The target is a bacterial DUF2384 domain-containing protein.

Target sequence: MEWQETINALGGRSVLGKGVVSGAAFVESVERGLPRSAITELKRFSHLSDSDLAAVIPRRTLTSMRRSRKLTTEQSDRIARIAGIVALAQRVFGDADAAREWLLAPNPALEGQIPLRLLRTGSGAHLVEAVLIRIEYGVYE

Starting minibinder sequence: DPEIRERARREAEDAIRDLPPTSTGGEVYRAAYRRLKADPELSEHFPELLASFLINVYRTWRALIR

Predicted complex (target, then binder):
């Protein structure tokens, strides 16, 4: 279940709440707003700096996130999307730094785009996920 | 730099040549990644090597073990 890996990247149930025990409960927590500490945990888990995250989260938004104890629904959805892809990349490569560098490098399978930047939208995240899954399974059919 | 890319190819192939045929794409990538990262000269060119070579290393490995 991919939601479990995403939750782990955000600090687990200790950060998100003990009630987050299913995919549906996780979606509800995103809708209510994730705690600000989820960003801190994502940075620790991913090794992404604020400079790295600026490619996918506008700096004004990052500043706004630090002012509130809870993120907005939109901010939370973006953080969850990034966390899901980071968790997947780390599972595929087995190494946080390898995953980070992959996410930051222009990628020919994505027409030269930087995977992390594509996470600005759900459509972009879908493309990145597809590439990671092809890498994981080695399928070219 | 063609010389750097060619050396990276040889080092990566040496690192992945004997991986079990059941290896996943991620395992192949990780083995090649670690070999190239350990080399200081190749590490200096890493964004280029990742984009131009490592992304396709699974296909290279499949050809080696055929």

All structures and binding outcomes here are computational predictions, and none has been measured.

## Round 1: R59K

What happens when R59K exchanges one positive side chain for another in the binder's third helix?

Prediction: Predicted binding is essentially unchanged. Neither version docks convincingly, so there are no reliable contacts to compare. The starting design remains the baseline, the design on which the next substitutions are made.

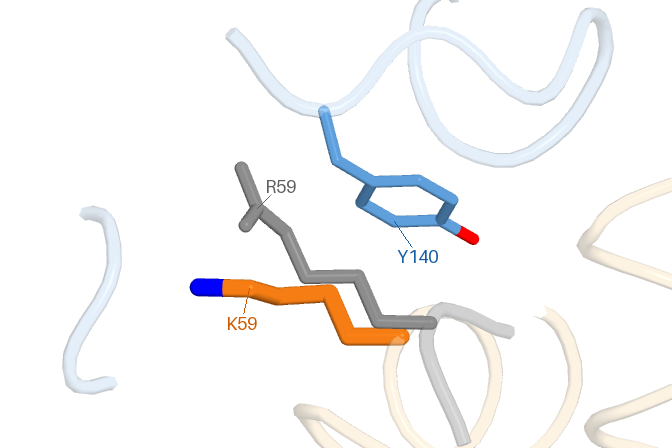
R59K is shown with the old side chain in gray, the new one in orange and target Y140 in blue. Only one of the repeated predictions is pictured each time, with dashes for its possible hydrogen bonds; the description keeps to bonds found in a majority of the models.

## Round 2: G25V and Y33E

How does the second helix take G25V, which adds a branched side chain, together with Y33E, which trades a ring for an acid?

Prediction: The pair is predicted to diminish binding and is dropped. With no dependable binding position before or after, contacts cannot explain the loss.

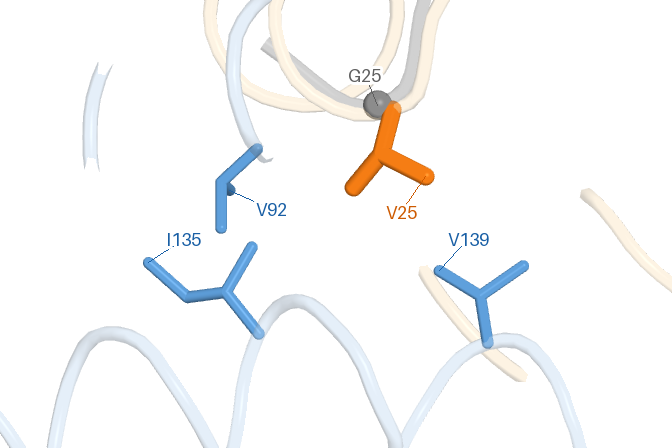
G25V appears with target V92, I135 and V139, with the old binder overlaid on the new pose.

## Round 3: I55F

Does I55F, an aromatic ring in place of a branched side chain in the third helix, make a difference?

Prediction: The predicted effect is neutral. The binder's placement is uncertain with either bulky hydrophobic residue, and the baseline stays.

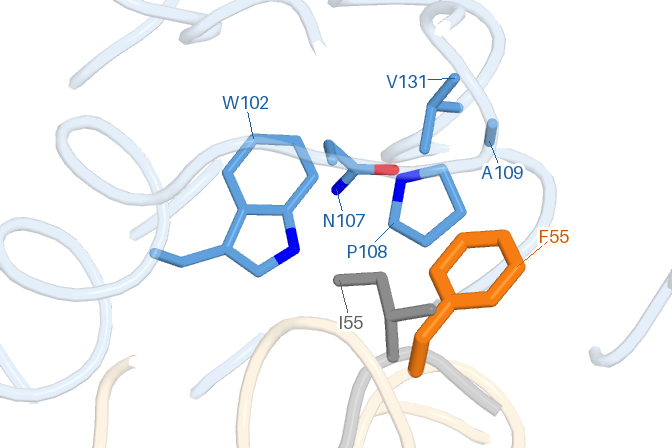
I55F is drawn with target residues including W102, N107 and P108.

## Round 4: Y29W and R59I

What if Y29W enlarges a ring in the second helix while R59I removes a charge from the third?

Prediction: The variant is expected to bind about as well as the baseline and is not kept. Its more hydrophobic surface still gives no well-defined complex.

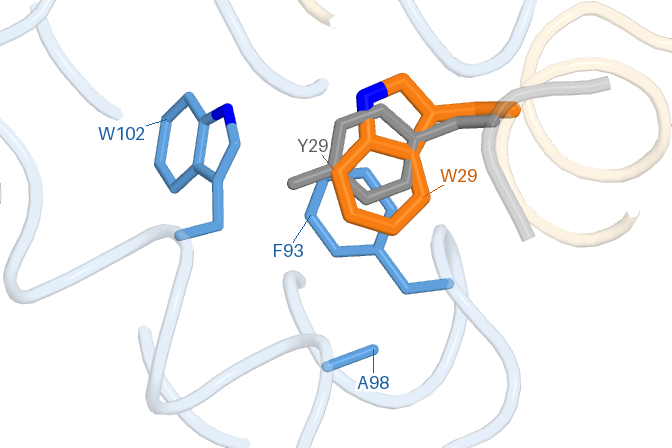
Y29W is shown with target F93, A98 and W102.

## Round 5: G26F

What follows when G26F puts a large ring where the second helix has no side chain?

Prediction: This variant is predicted to bind more weakly, so the baseline stands. Crowding is conceivable, but neither model is reliable enough to show a cause.

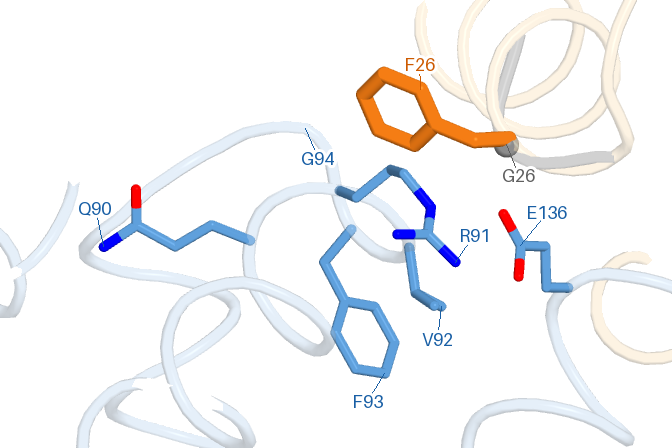
G26F appears with target V92, F93, G94 and E136, with the old binder overlaid on the new pose.

## Round 6: F46L and I55A

How does the binder fare when F46L and I55A shrink two hydrophobic side chains in the third helix?

Prediction: Together they are predicted to boost binding, and the variant becomes the baseline. The binder now takes a well-defined position, with its A55 against target P108, while its L46 makes no consistent target contact. Alanine may let the helix approach more closely, or leucine may adjust the binder's own packing. Neither can be credited alone.

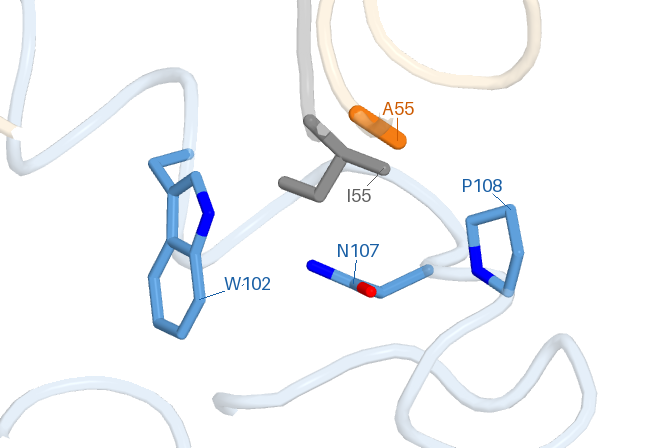
I55A is drawn with target W102, N107 and P108.

## Round 7: L50F and R59Y

What is the effect of adding two aromatic rings to the third helix through L50F and R59Y?

Prediction: Predicted binding is reduced, and both are discarded. In the baseline, binder L50 rests against target E101 and A105, and binder R59 hydrogen-bonds to the backbone of target E141. The variant no longer docks reliably. Phenylalanine may fit poorly in leucine's space, the arginine's bond may be missed, or both.

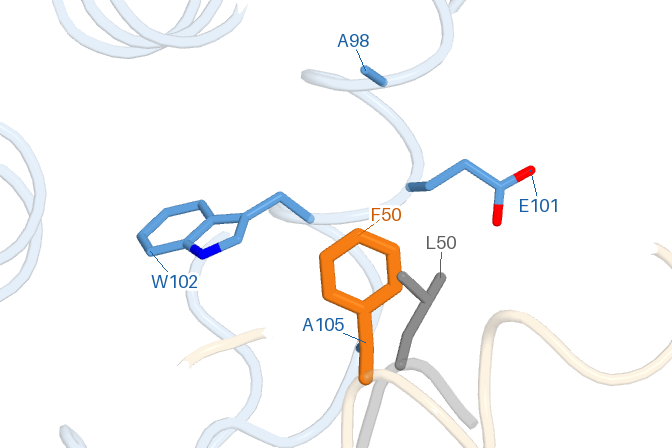
L50F is shown with target A98, E101, W102 and A105.

## Round 8: Y29R and Y33F

In the second helix, Y29R introduces a long, positive side chain and Y33F removes a hydroxyl. Which way does the balance tip?

Prediction: The variant is expected to be a stronger binder and is the new baseline. Binder Y29 lay against target F93 and W102, whereas R29 packs along target V92, F93 and I135 and hydrogen-bonds to the backbones of V92 and I135. Arginine plausibly suits this spot because its stem covers nonpolar surface while its tip donates bonds to carbonyls.

Binder F33 keeps target D97 and A98 as neighbours but trades E101 for D95. The whole binder also shifts: its R30 gains a backbone-to-backbone bond with target F93, its L50 leaves target A105 and meets F93, and its G25 loses a backbone bond to target I135. The gain cannot be assigned to either substitution alone.

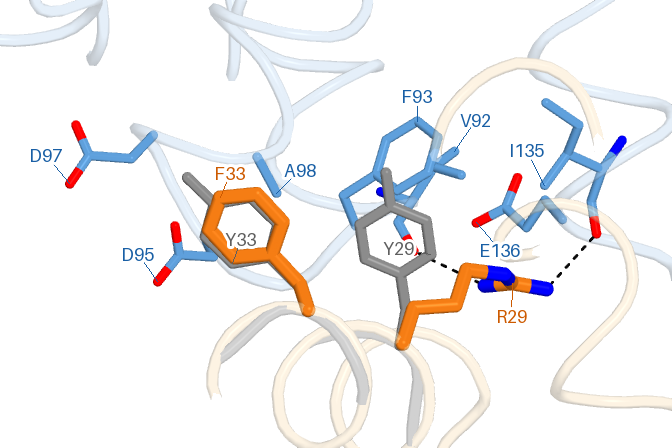
Y29R and Y33F appear with target V92, F93, D95, D97, A98 and I135, with the old binder overlaid on the new pose.

## Round 9: K37Y

What does K37Y do, replacing a flexible, charged residue in the second helix with a neutral ring?

Prediction: It is predicted to diminish binding sharply and is not kept. Binder K37 forms a salt bridge with target D97, which tyrosine cannot reproduce, and the variant has no settled placement. This acidic patch appears to favor a positive partner.

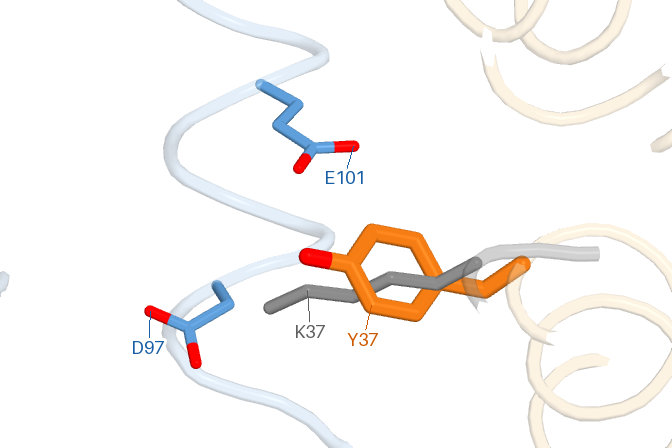
K37Y is drawn with target D97 and E101.

## Round 10: R30A

How does trimming a second-helix arginine to a methyl group, R30A, affect the design?

Prediction: Predicted binding is improved, and R30A joins the baseline. Binder A30 retains the backbone bond to target F93 and the packing against G94, giving up only the contact with target D95. The useful interactions seem to need no long side chain, and alanine may sit more easily against this target loop.

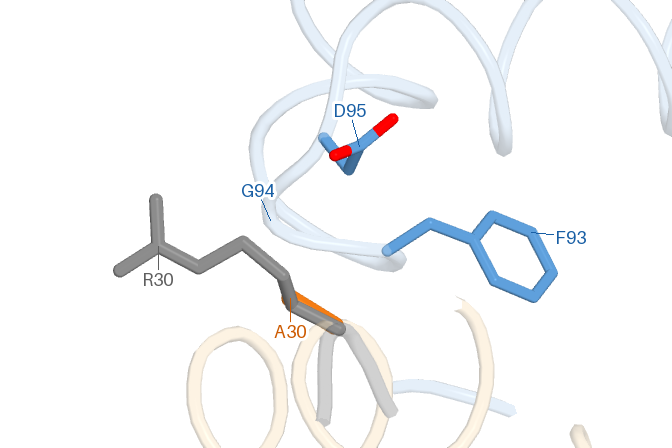
R30A is shown with target F93, G94 and D95.

## Round 11: A30R and A51V

What if A30R restores that arginine while A51V adds bulk to the third helix?

Prediction: The predicted effect is negative, so the baseline holds. Binder R30 again touches target D95. Binder V51 packs against target N107 and P108 but lacks the hydrogen bond from A51's backbone to target Y140. Since A30R reverses the previous gain, valine's own effect is unclear.

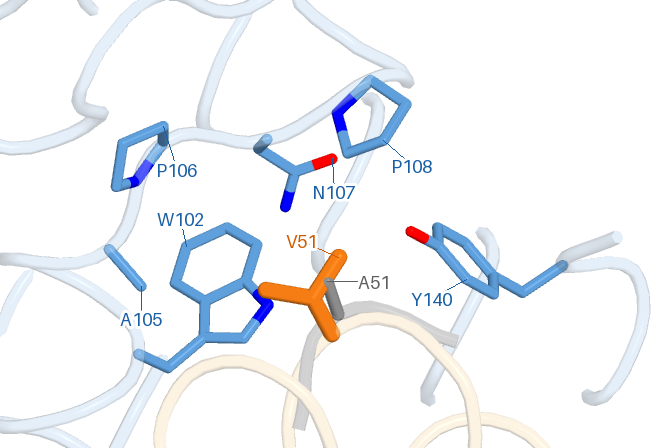
A51V appears with target residues including N107, P108 and Y140.

## Round 12: F33G

What happens when F33G removes a side chain from the second helix altogether?

Prediction: The variant is expected to be a far weaker binder and is set aside. Binder F33 covers target D95, D97 and A98, and with glycine the docking becomes uncertain. Lost packing is a likely cause, and glycine may also loosen the helix.

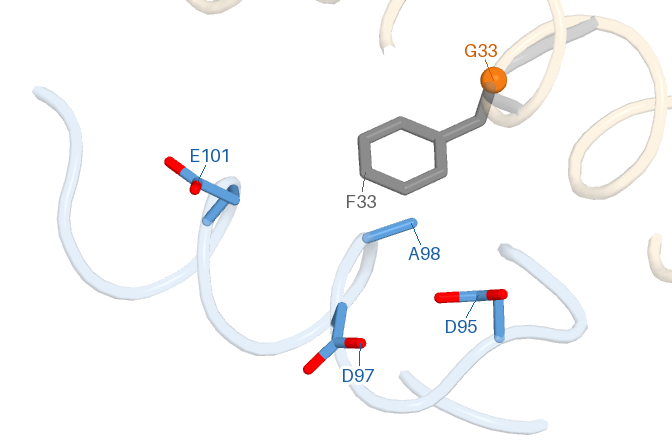
F33G is overlaid on the baseline's pose, with target D95, D97, A98 and E101.

## Round 13: F33K and K37H

F33K and K37H together move a lysine one turn along the second helix and leave histidine in its place. How does that play out?

Prediction: Predicted binding is greatly reduced, and neither is retained. The binder gives up both the ring lying on target D95, D97 and A98 and the lysine paired with D97, and no clear complex remains. Nearby positive charge apparently cannot make up for both, and histidine is mostly uncharged at neutral pH.

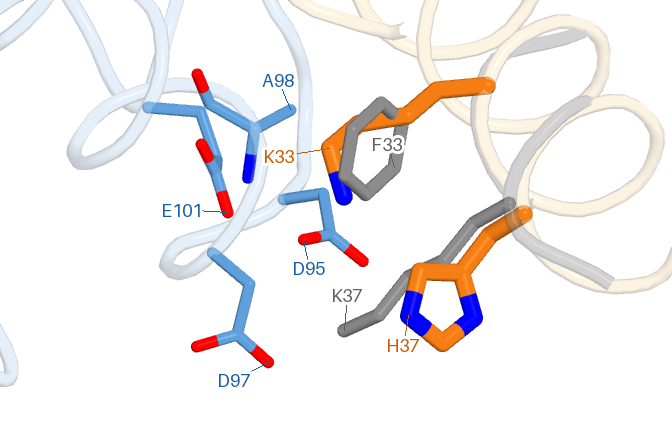
F33K and K37H are overlaid on the baseline's pose, with target D95, D97, A98 and E101.

## Round 14: F33Y and A51T

What comes of adding hydroxyl groups to the second and third helices through F33Y and A51T?

Prediction: The variant is predicted to bind more tightly and becomes the baseline. Binder Y33 keeps the ring's contacts and adds packing and a hydrogen bond with target E101. Binder T51 reaches target N107 while preserving its backbone bond to target Y140. These additions may outweigh the loss of the salt bridge between binder K37 and target D97, though their separate shares are unknown.

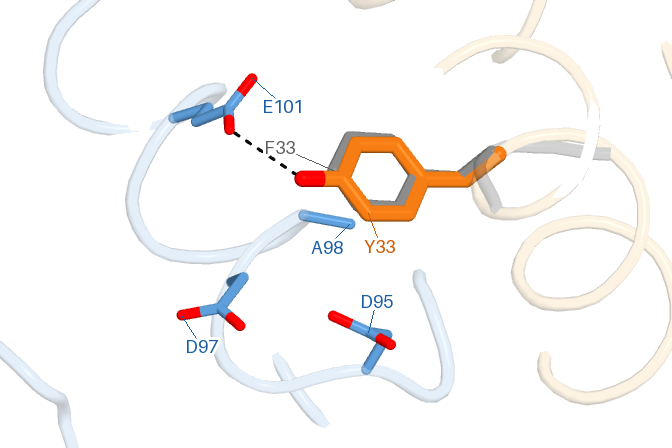
F33Y is drawn with target D95, D97, A98 and E101.

## Round 15: L50A and A55E

How does the third helix respond when L50A shortens one side chain and A55E makes another acidic?

Prediction: The predicted effect is strongly negative, and the pair is dropped. In the baseline, binder L50 nestles against target F93, E101 and W102, and binder A55 against target I135 and Y140. The variant cannot be placed with confidence. It may leave a cavity at the first site, push a charge onto nonpolar surface at the second, or both.

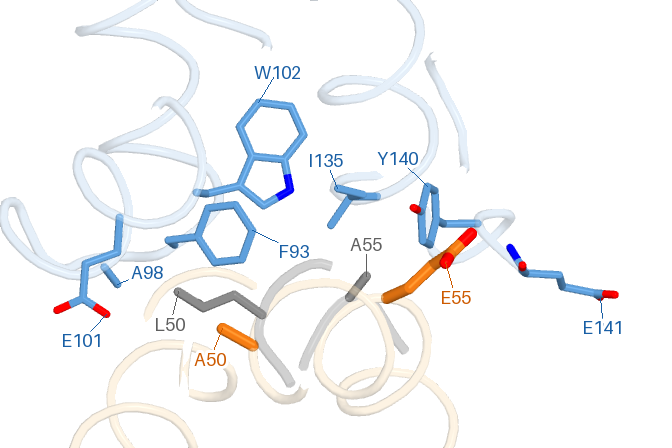
L50A and A55E are overlaid on the baseline's pose, with target F93, E101, W102, I135 and Y140.

## Round 16: A55S

Does A55S, a small polar substitution in the third helix, change the picture?

Prediction: Predicted binding is about the same, and the baseline keeps alanine. Binder S55 touches the same target residues, I135 and Y140, suggesting that a small hydroxyl is tolerated. The salt bridge from binder K37 to target D97 returns without an evident net benefit.

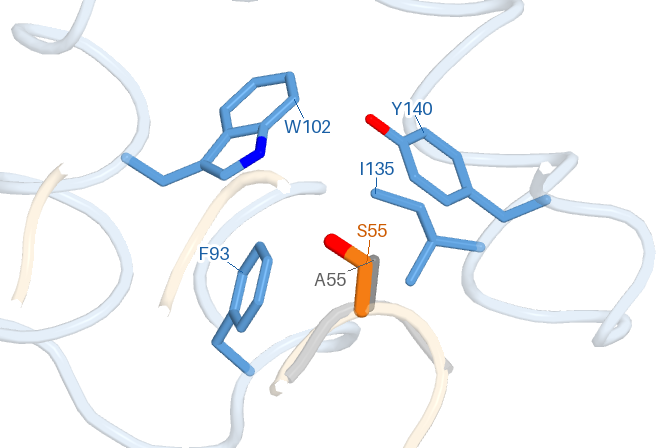
A55S is shown with target F93, W102, I135 and Y140.

## Round 17: Y33F and T51V

What if Y33F and T51V keep roughly the same shapes in the second and third helices, minus the hydroxyls?

Prediction: The variant is expected to be a weaker binder, so the baseline stays. Binder F33 loses tyrosine's packing and hydrogen bond with target E101. Binder V51 adds contact with target P108 but loses the backbone bond to target Y140, as in round 11. The polar interactions seem worth more than the added packing, although the two substitutions are not separated.

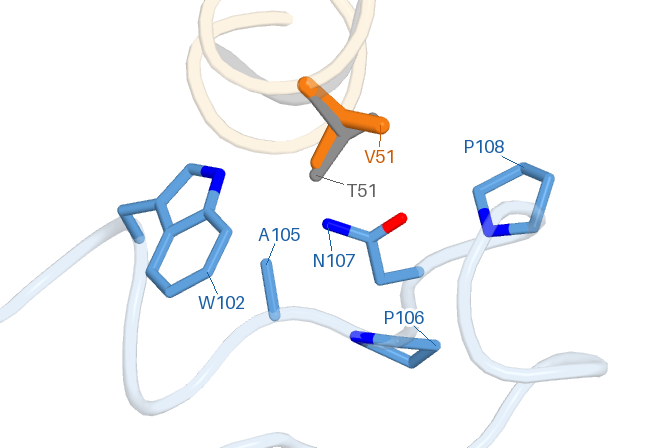
T51V appears with target residues including W102, N107 and P108.

## Round 18: K37Y

How does K37Y behave in the second helix now that the baseline carries A30, Y33 and T51?

Prediction: It is again predicted to bind much more weakly and is rejected. Here binder K37 only grazes target D97 and E101, yet with tyrosine the binder has no reliable placement. Direct contacts do not explain so large a loss. Longer-range attraction to the acidic patch, or a poor fit for the ring, may be responsible.

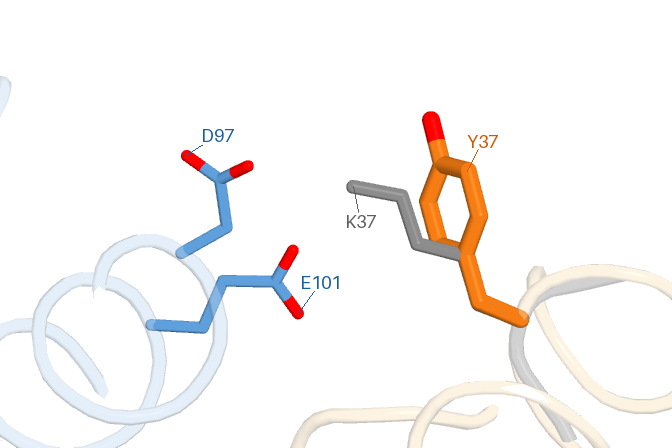
K37Y is overlaid on the baseline's pose, with target D97 and E101.

## What the predictions favor

The best design overall comes from round 14 and is predicted to bind far more tightly than the start. It carries Y29R, R30A, F46L, A51T and I55A, with binder position 33 back at its original tyrosine.

Final sequence: DPEIRERARREAEDAIRDLPPTSTGGEVRAAAYRRLKADPELSEHLPELLTSFLANVYRTWRALIR

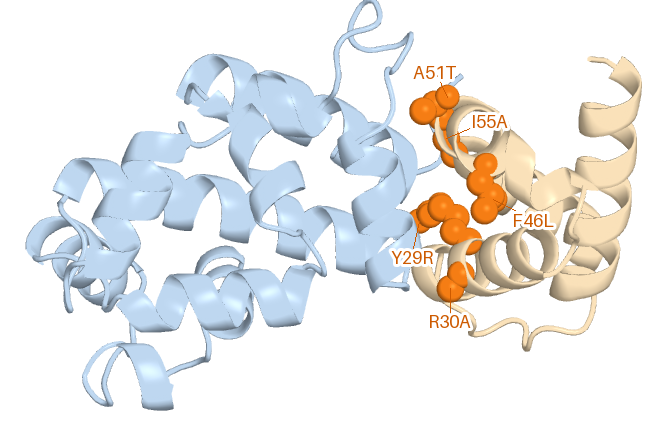
The final complex shows the target in pale blue, the binder in pale orange and the side chains that differ from the start as orange spheres.

On the binder's second helix, the predictions favor R29, which packs against target V92, F93 and I135 and bonds to the V92 backbone, and a small A30, whose backbone pairs with that of target F93. Binder position 33 calls for an aromatic ring over target D95, D97 and A98, with tyrosine also bonding to E101. Positive residues flank this acidic patch: binder R34 forms a salt bridge with target D95, though it is never varied, and binder K37 is preferred even when its contacts are slight.

On the third helix, they favor a medium-sized hydrophobic L50 against target F93, E101 and W102, T51 beside target N107 with its backbone bonded to Y140, and a small alanine or serine at binder position 55 against target I135 and Y140.

The predictions argue against stripping the ring from binder position 33, placing tyrosine at 37 or keeping arginine at 30. Valine at 51, phenylalanine or alanine at 50 and glutamate at 55 also look unfavorable, with less certainty, because each appears only alongside another substitution.